A nanobody interface on a DUF2325 domain-containing protein

A histidine near the start of a helix marked the site on the target, a DUF2325 domain-containing protein from Bacillota. A loop led into this helix, and a nearby strand contributed a phenylalanine. The binder was a 117-residue nanobody, numbered sequentially along its chain rather than by an antibody scheme. All structures and binding effects described here were predicted by computation, not measured in a laboratory.

Target sequence: MSIVVIGGDHLGSIEKNLYAVGVQELTHISGRNSPAKAKLAISKKTDAVLVLTDYINHNTAAMAKNLAKAHSIPLIFAKRSWTSVAEKLKSEGIIGR

Starting nanobody: QVQLVESGGGLVQPGGSLRLSCAASRSLSSFLIMGWYRQAPGKERESVASHNGYGYIDYADSVKGRFTISRDNAKNTVYLQMNSLKPEDTAVYYCTTMDRRTFDISWGQGTQVTVSS

In the starting model, the nanobody's CDR2 lay along the target loop from Thr53 to Asn57. CDR1, CDR3 and framework residues met the helix that carried the histidine, His58, while CDR1 and CDR3 also reached the target's Phe77. Each mutant was made from the best design so far, the incumbent, and compared with it.

With arginine in place of Asp104 in CDR3, the target was predicted to be held far more weakly. The aspartate had only grazed the target's Lys65, and the mutant yielded no reliable bound structure. Putting a positive charge beside that lysine plausibly turned attraction into repulsion. Asp104 was retained.

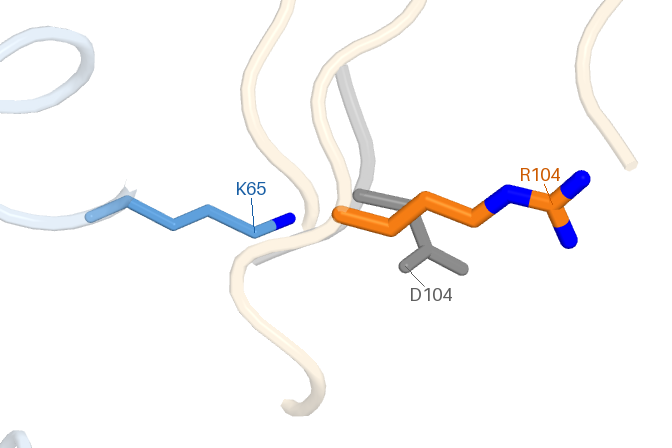
Arginine in place of binder Asp104 near target Lys65, with the old side chain in gray, the new one in orange and target residues in blue. The close-ups each come from a single predicted structure, whose polar contacts are dashed; only those that persist from model to model count as bonds in the text.

Given arginine in place of Tyr56 in CDR2, the binder was expected to bind much less readily. The tyrosine had rested against Tyr55 and Ile56 of the target loop, whereas the mutant could not be placed with confidence. A flexible, charged chain was probably a poor substitute for a ring on these largely nonpolar residues, and the mutation was dropped.

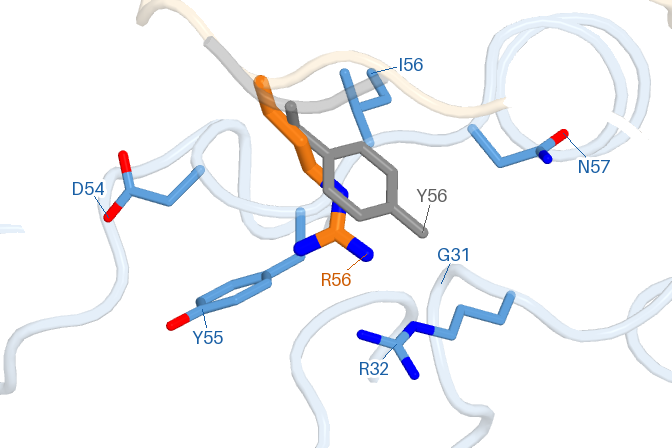
Arginine in place of binder Tyr56, with target Arg32, Tyr55, Ile56 and Asn57.

Once threonine stood in place of Ile33 in CDR1, the modelled interaction was strengthened. Isoleucine had lain against the target's Asn57 and His58. Threonine gave up the Asn57 contact but stayed against His58 and formed a hydrogen bond with it. Elsewhere, binder Asn52 gained a hydrogen bond to the backbone of target Ile56, while binder Tyr37 lost its bonds to His58 and the Asn59 backbone. Threonine keeps the branched shape of isoleucine while adding a hydroxyl, which likely suited the polar histidine ring. This mutant became the incumbent.

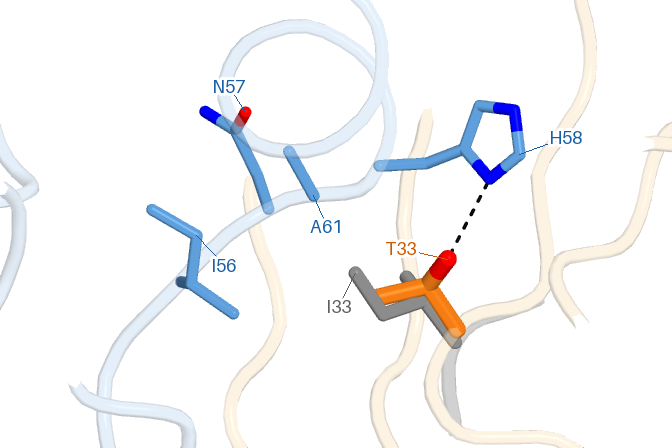
Threonine in place of binder Ile33, with target Asn57 and His58.

Taken alone, serine in place of Thr97 in CDR3 gave a mutant predicted to bind about as tightly as the incumbent. Both residues made only glancing contact with the target's His58, so the lost methyl group apparently mattered little. Thr97 stayed.

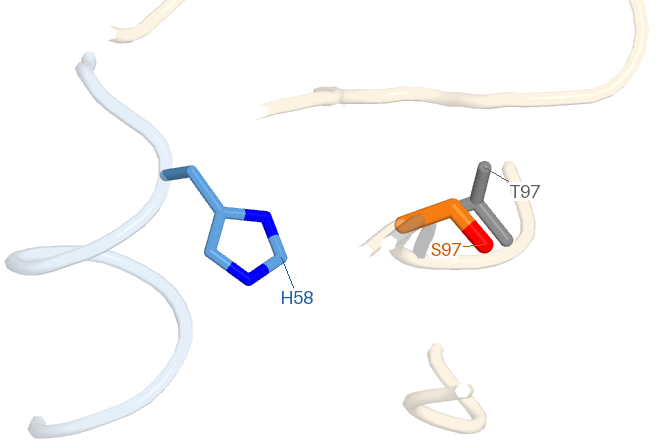
Serine in place of binder Thr97, with target His58.

The model indicated that histidine in place of Phe103 in CDR3 strengthened the interface. With either residue, the binder's backbone formed a hydrogen bond to the target's Lys65 and the ring lay against its Phe77. The contacts therefore did not explain the gain, although a smaller, more polar ring may have been more comfortable near a lysine. His103 was carried forward alongside Thr33.

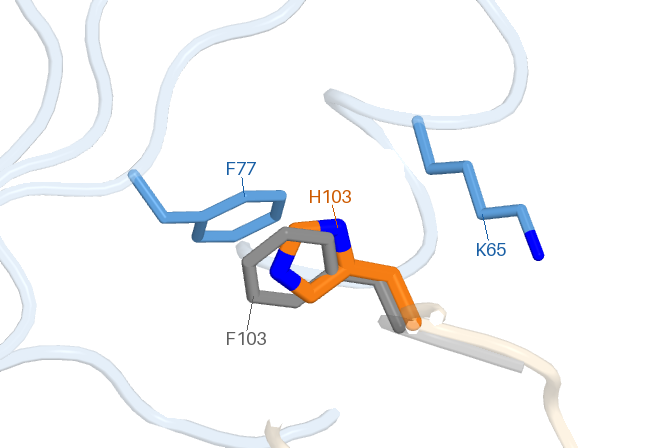
Histidine in place of binder Phe103, with target Lys65 and Phe77.

Relative to this new incumbent, arginine in place of Tyr56, tested again, weakened the predicted association. Tyrosine had covered the target's Tyr55, Ile56 and Asn57. Arginine still touched Tyr55 and bonded to its backbone, but it left the other residues and came up against the target's Arg32, a like charge. Binder Asn52 also lost its hydrogen bond to the backbone of target Thr53. Repulsion and poorer coverage of the loop could account for the setback in both backgrounds. Tyr56 was kept.

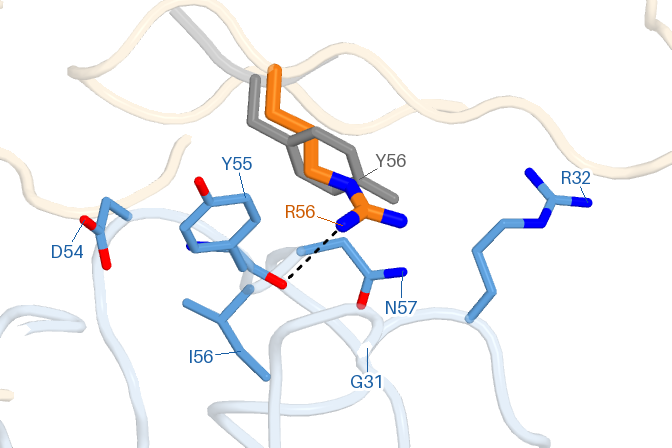
Arginine in place of binder Tyr56 in the updated background, with target Arg32, Tyr55, Ile56 and Asn57.

Had glutamate been adopted in place of Thr33, the computed hold on the target would have been far weaker. Threonine had both touched and hydrogen-bonded to the target's His58, and with glutamate no dependable complex emerged. Since isoleucine had been tolerated and threonine preferred, the position seemed to need a compact, uncharged residue. Glutamate is longer and costly to strip of water. It was discarded.

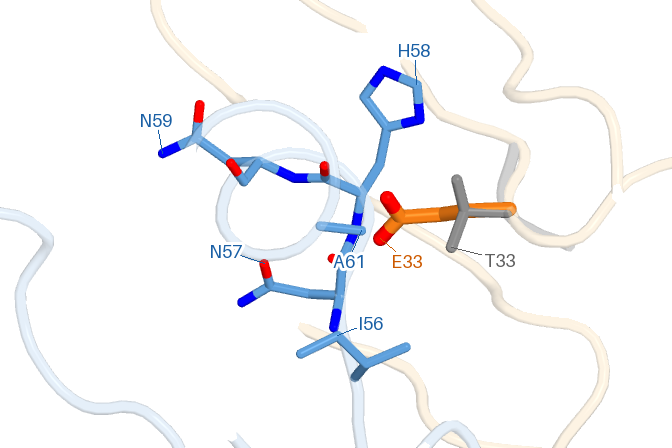
Glutamate in place of binder Thr33, laid onto the earlier design's pose, with target Asn57, His58 and Asn59.

Carrying leucine in place of Ser50 in CDR2, the binder was predicted to engage the target far less readily. Serine had sat against the target's Asn57 and hydrogen-bonded to the backbone of His58, whereas leucine merely pressed on His58. The surroundings rearranged as well. Binder Tyr37 traded its hydrogen bond to Asn59 for one to the His58 backbone, and binder Arg45 formed bonds to Asn59. Binder Leu32 came away from target Phe77, and Thr33 no longer rested on His58. A bulky side chain without a hydroxyl appeared to have pushed the partners out of register, and Ser50 remained.

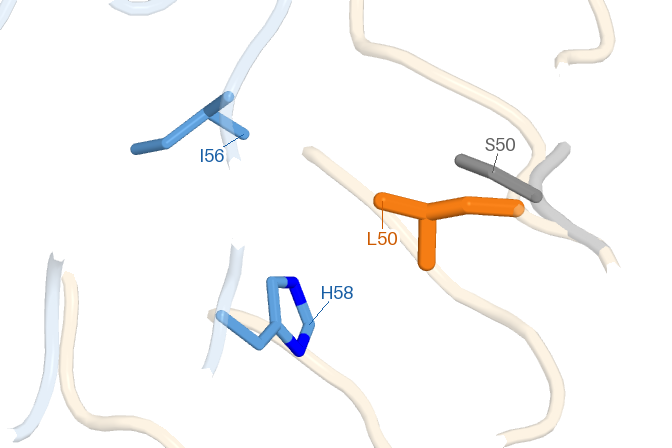
Leucine in place of binder Ser50, with the old binder laid onto the new pose and target Ile56 and His58 drawn.

When aspartate was put in place of Ser50, the predicted interaction was severely undermined. Aspartate preserved both the contact with target Asn57 and the hydrogen bond to the His58 backbone, and it also leaned on His58, so no lost contact explained the result. The likely cost was fitting a larger, charged group into an enclosed spot. The incumbent was unchanged.

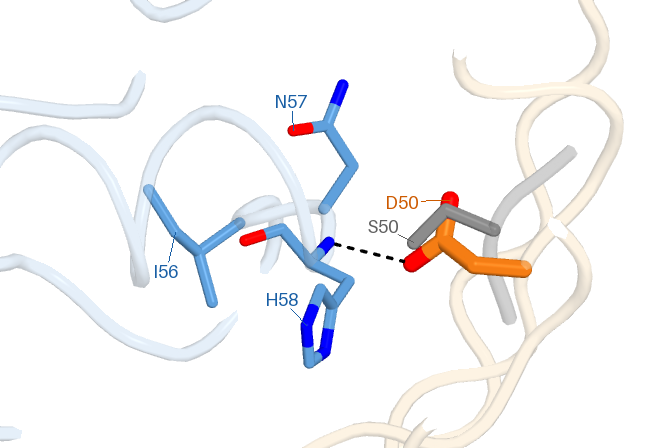
Aspartate in place of binder Ser50, with target Ile56, Asn57 and His58.

On its own, isoleucine in place of Gly53 in CDR2 gave a mutant expected to bind more tightly than the incumbent. Neither residue made lasting contact with the target, so the contacts offered no explanation. Glycine allows a backbone unusual freedom, and replacing it may have steadied the loop between binder Asn52 and Tyr54, both of which did touch the target. Ile53 joined Thr33 and His103 in the incumbent.

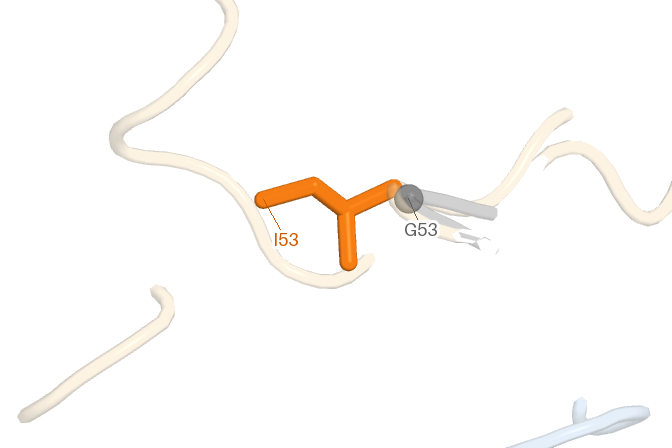
Isoleucine in place of binder Gly53, with no target residue close enough to be drawn.

According to the model, serine in place of the binder's Asp58 in CDR2 left the interface about as strong as before. Each side chain formed a hydrogen bond with the target's Asn57. Because that partner is a neutral amide, a short polar group was apparently sufficient and the charge dispensable. With no clear gain, Asp58 was retained.

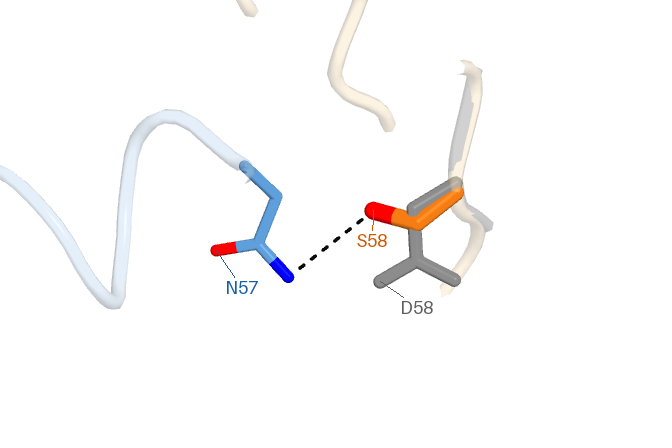
Serine in place of binder Asp58, with target Asn57.

Compared with the incumbent, leucine in place of Tyr54 in CDR2 weakened the computed association. Tyrosine had lain against the target's Thr53 and Lys79. Leucine kept those contacts and added one with target Asp54, but binder Asn52 lost its hydrogen bond to the Asp54 backbone. The branched side chain may have disturbed a fit that the flat ring allowed, and Tyr54 stayed.

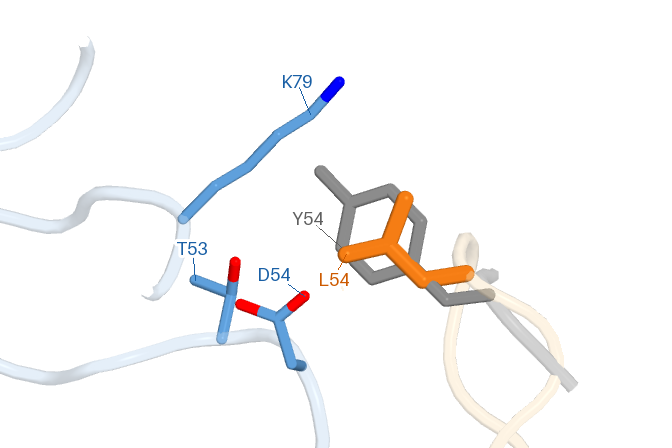
Leucine in place of binder Tyr54, with target Thr53, Asp54 and Lys79.

With valine in place of Asn52 in CDR2, the predicted grip on the target was much weaker. Asparagine had hydrogen-bonded to the backbone of the target's Thr53, Asp54 and Ile56, and valine only brushed these residues. Although similar in size, valine has no polar side-chain atoms, so it presumably left the loop's backbone groups without a partner. The mutation was not kept.

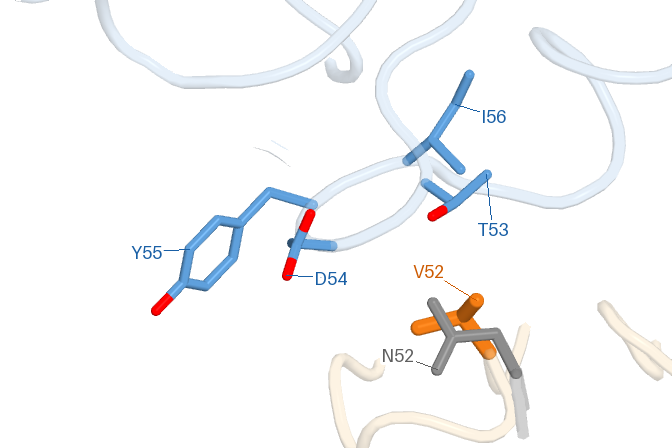
Valine in place of binder Asn52, with target Thr53, Asp54, Tyr55 and Ile56.

Bearing valine in place of His103, the binder was expected to bind far less readily. Histidine had rested on the target's Phe77 while its backbone bonded to Lys65, and the mutant had no well-defined binding arrangement. Both phenylalanine and histidine had supported a complex here, which suggested a need for a flat ring that could reach Phe77. Short, branched valine offered none, and His103 remained.

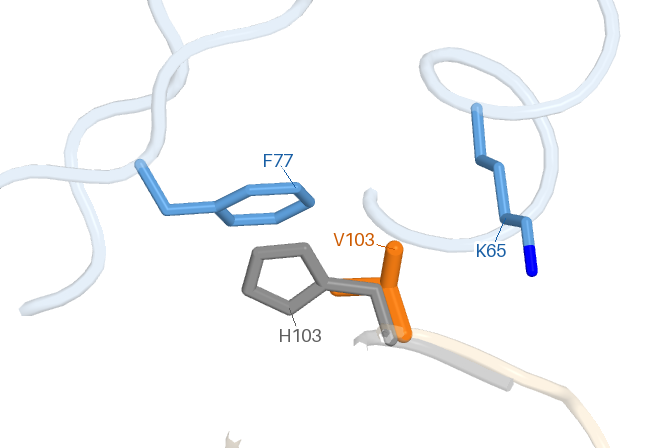
Valine in place of binder His103, laid onto the earlier design's pose, with target Lys65 and Phe77.

Once phenylalanine was put in place of Tyr56, the modelled interaction was essentially preserved. Either ring lay against the target's Tyr55 and Ile56. Together with the arginine mutants, this implied that the neutral aromatic surface mattered and the hydroxyl did not. The incumbent kept its tyrosine.

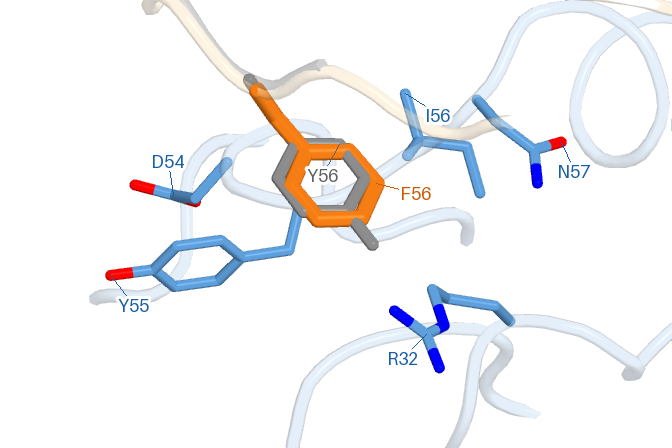
Phenylalanine in place of binder Tyr56, with target Tyr55 and Ile56.

Taken by itself, histidine in place of Ser50 gave a mutant predicted to bind far less tightly than the incumbent. The new ring met the target's His58, as binder Ile105 now did too, but the Asn57 contact and the hydrogen bond to the His58 backbone disappeared. Nonpolar, acidic and aromatic replacements had all fared badly, and all were larger than serine, pointing to limited room as the common cause. Ser50 was retained.

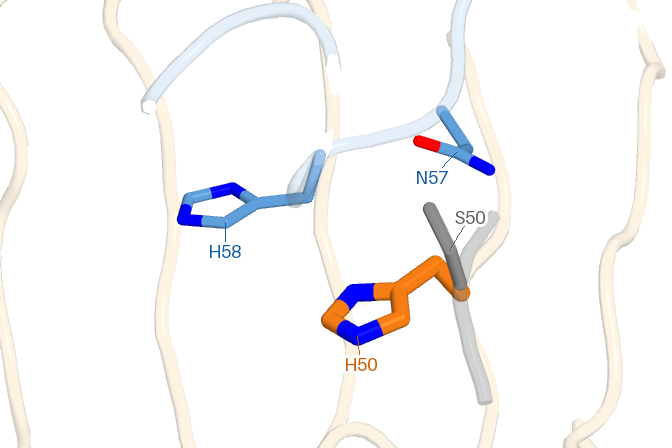
Histidine in place of binder Ser50, with target Asn57 and His58.

The model suggested that phenylalanine in place of Ile105 in CDR3 weakened the interface. Isoleucine had touched Ala62 on the target helix, and phenylalanine spread onto His58 and Lys65 as well. The broader contact did not itself explain the loss, though the ring may have crowded helix residues that already had partners. Ile105 stayed.

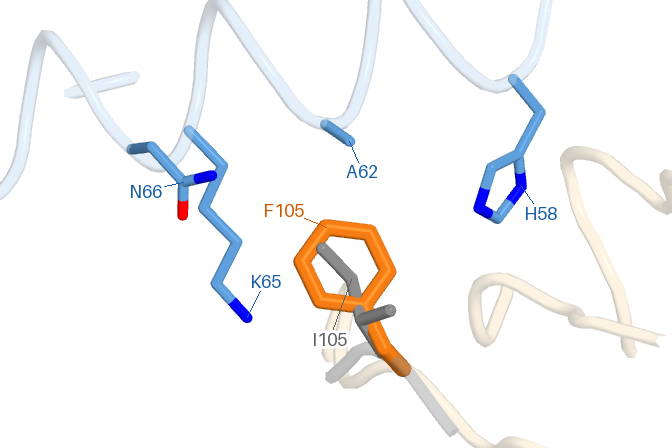
Phenylalanine in place of binder Ile105, with target His58, Ala62 and Lys65.

The best design overall carried threonine in place of Ile33, isoleucine in place of Gly53 and histidine in place of Phe103. It was predicted to bind far better than the starting nanobody, through a confidently modelled interface in which binder Asp104 formed a salt bridge with target Lys65.

Final nanobody: QVQLVESGGGLVQPGGSLRLSCAASRSLSSFLTMGWYRQAPGKERESVASHNIYGYIDYADSVKGRFTISRDNAKNTVYLQMNSLKPEDTAVYYCTTMDRRTHDISWGQGTQVTVSS

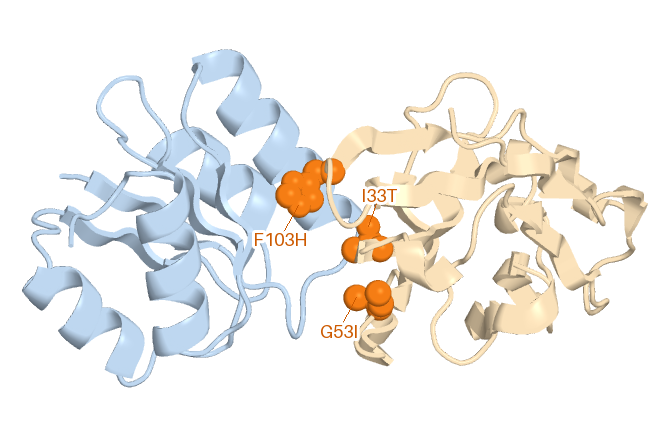
The whole final complex, with the target in pale blue, the binder in pale orange and the side chains that differ from the start as orange spheres.

Around the target's His58, the predictions favored small, neutral hydrogen-bonding residues: threonine at binder position 33 and serine at 50. Binder Thr96 also bonded to His58, and Tyr37 and Ser47 met Asn59, although these positions were not varied. Along the target loop, the models favored asparagine at binder position 52 to engage the backbone, aromatic rings at 54 and 56, a short polar residue at 58, and isoleucine over glycine at the noncontacting position 53. Toward Phe77 and the rest of the helix, they favored a ring at 103, preferably histidine, aspartate at 104 opposite Lys65, and isoleucine at 105 against Ala62, with the untested Leu32 and Met98 also covering Phe77.

The predictions disfavored positive charge facing the target's Lys65 or Arg32, acidic residues at binder positions 33 and 50, added bulk at 50 or 105, and aliphatic replacements for Asn52, Tyr54 or His103. Touching more of this target was not enough: the favored side chains fitted the available space and left its polar groups paired.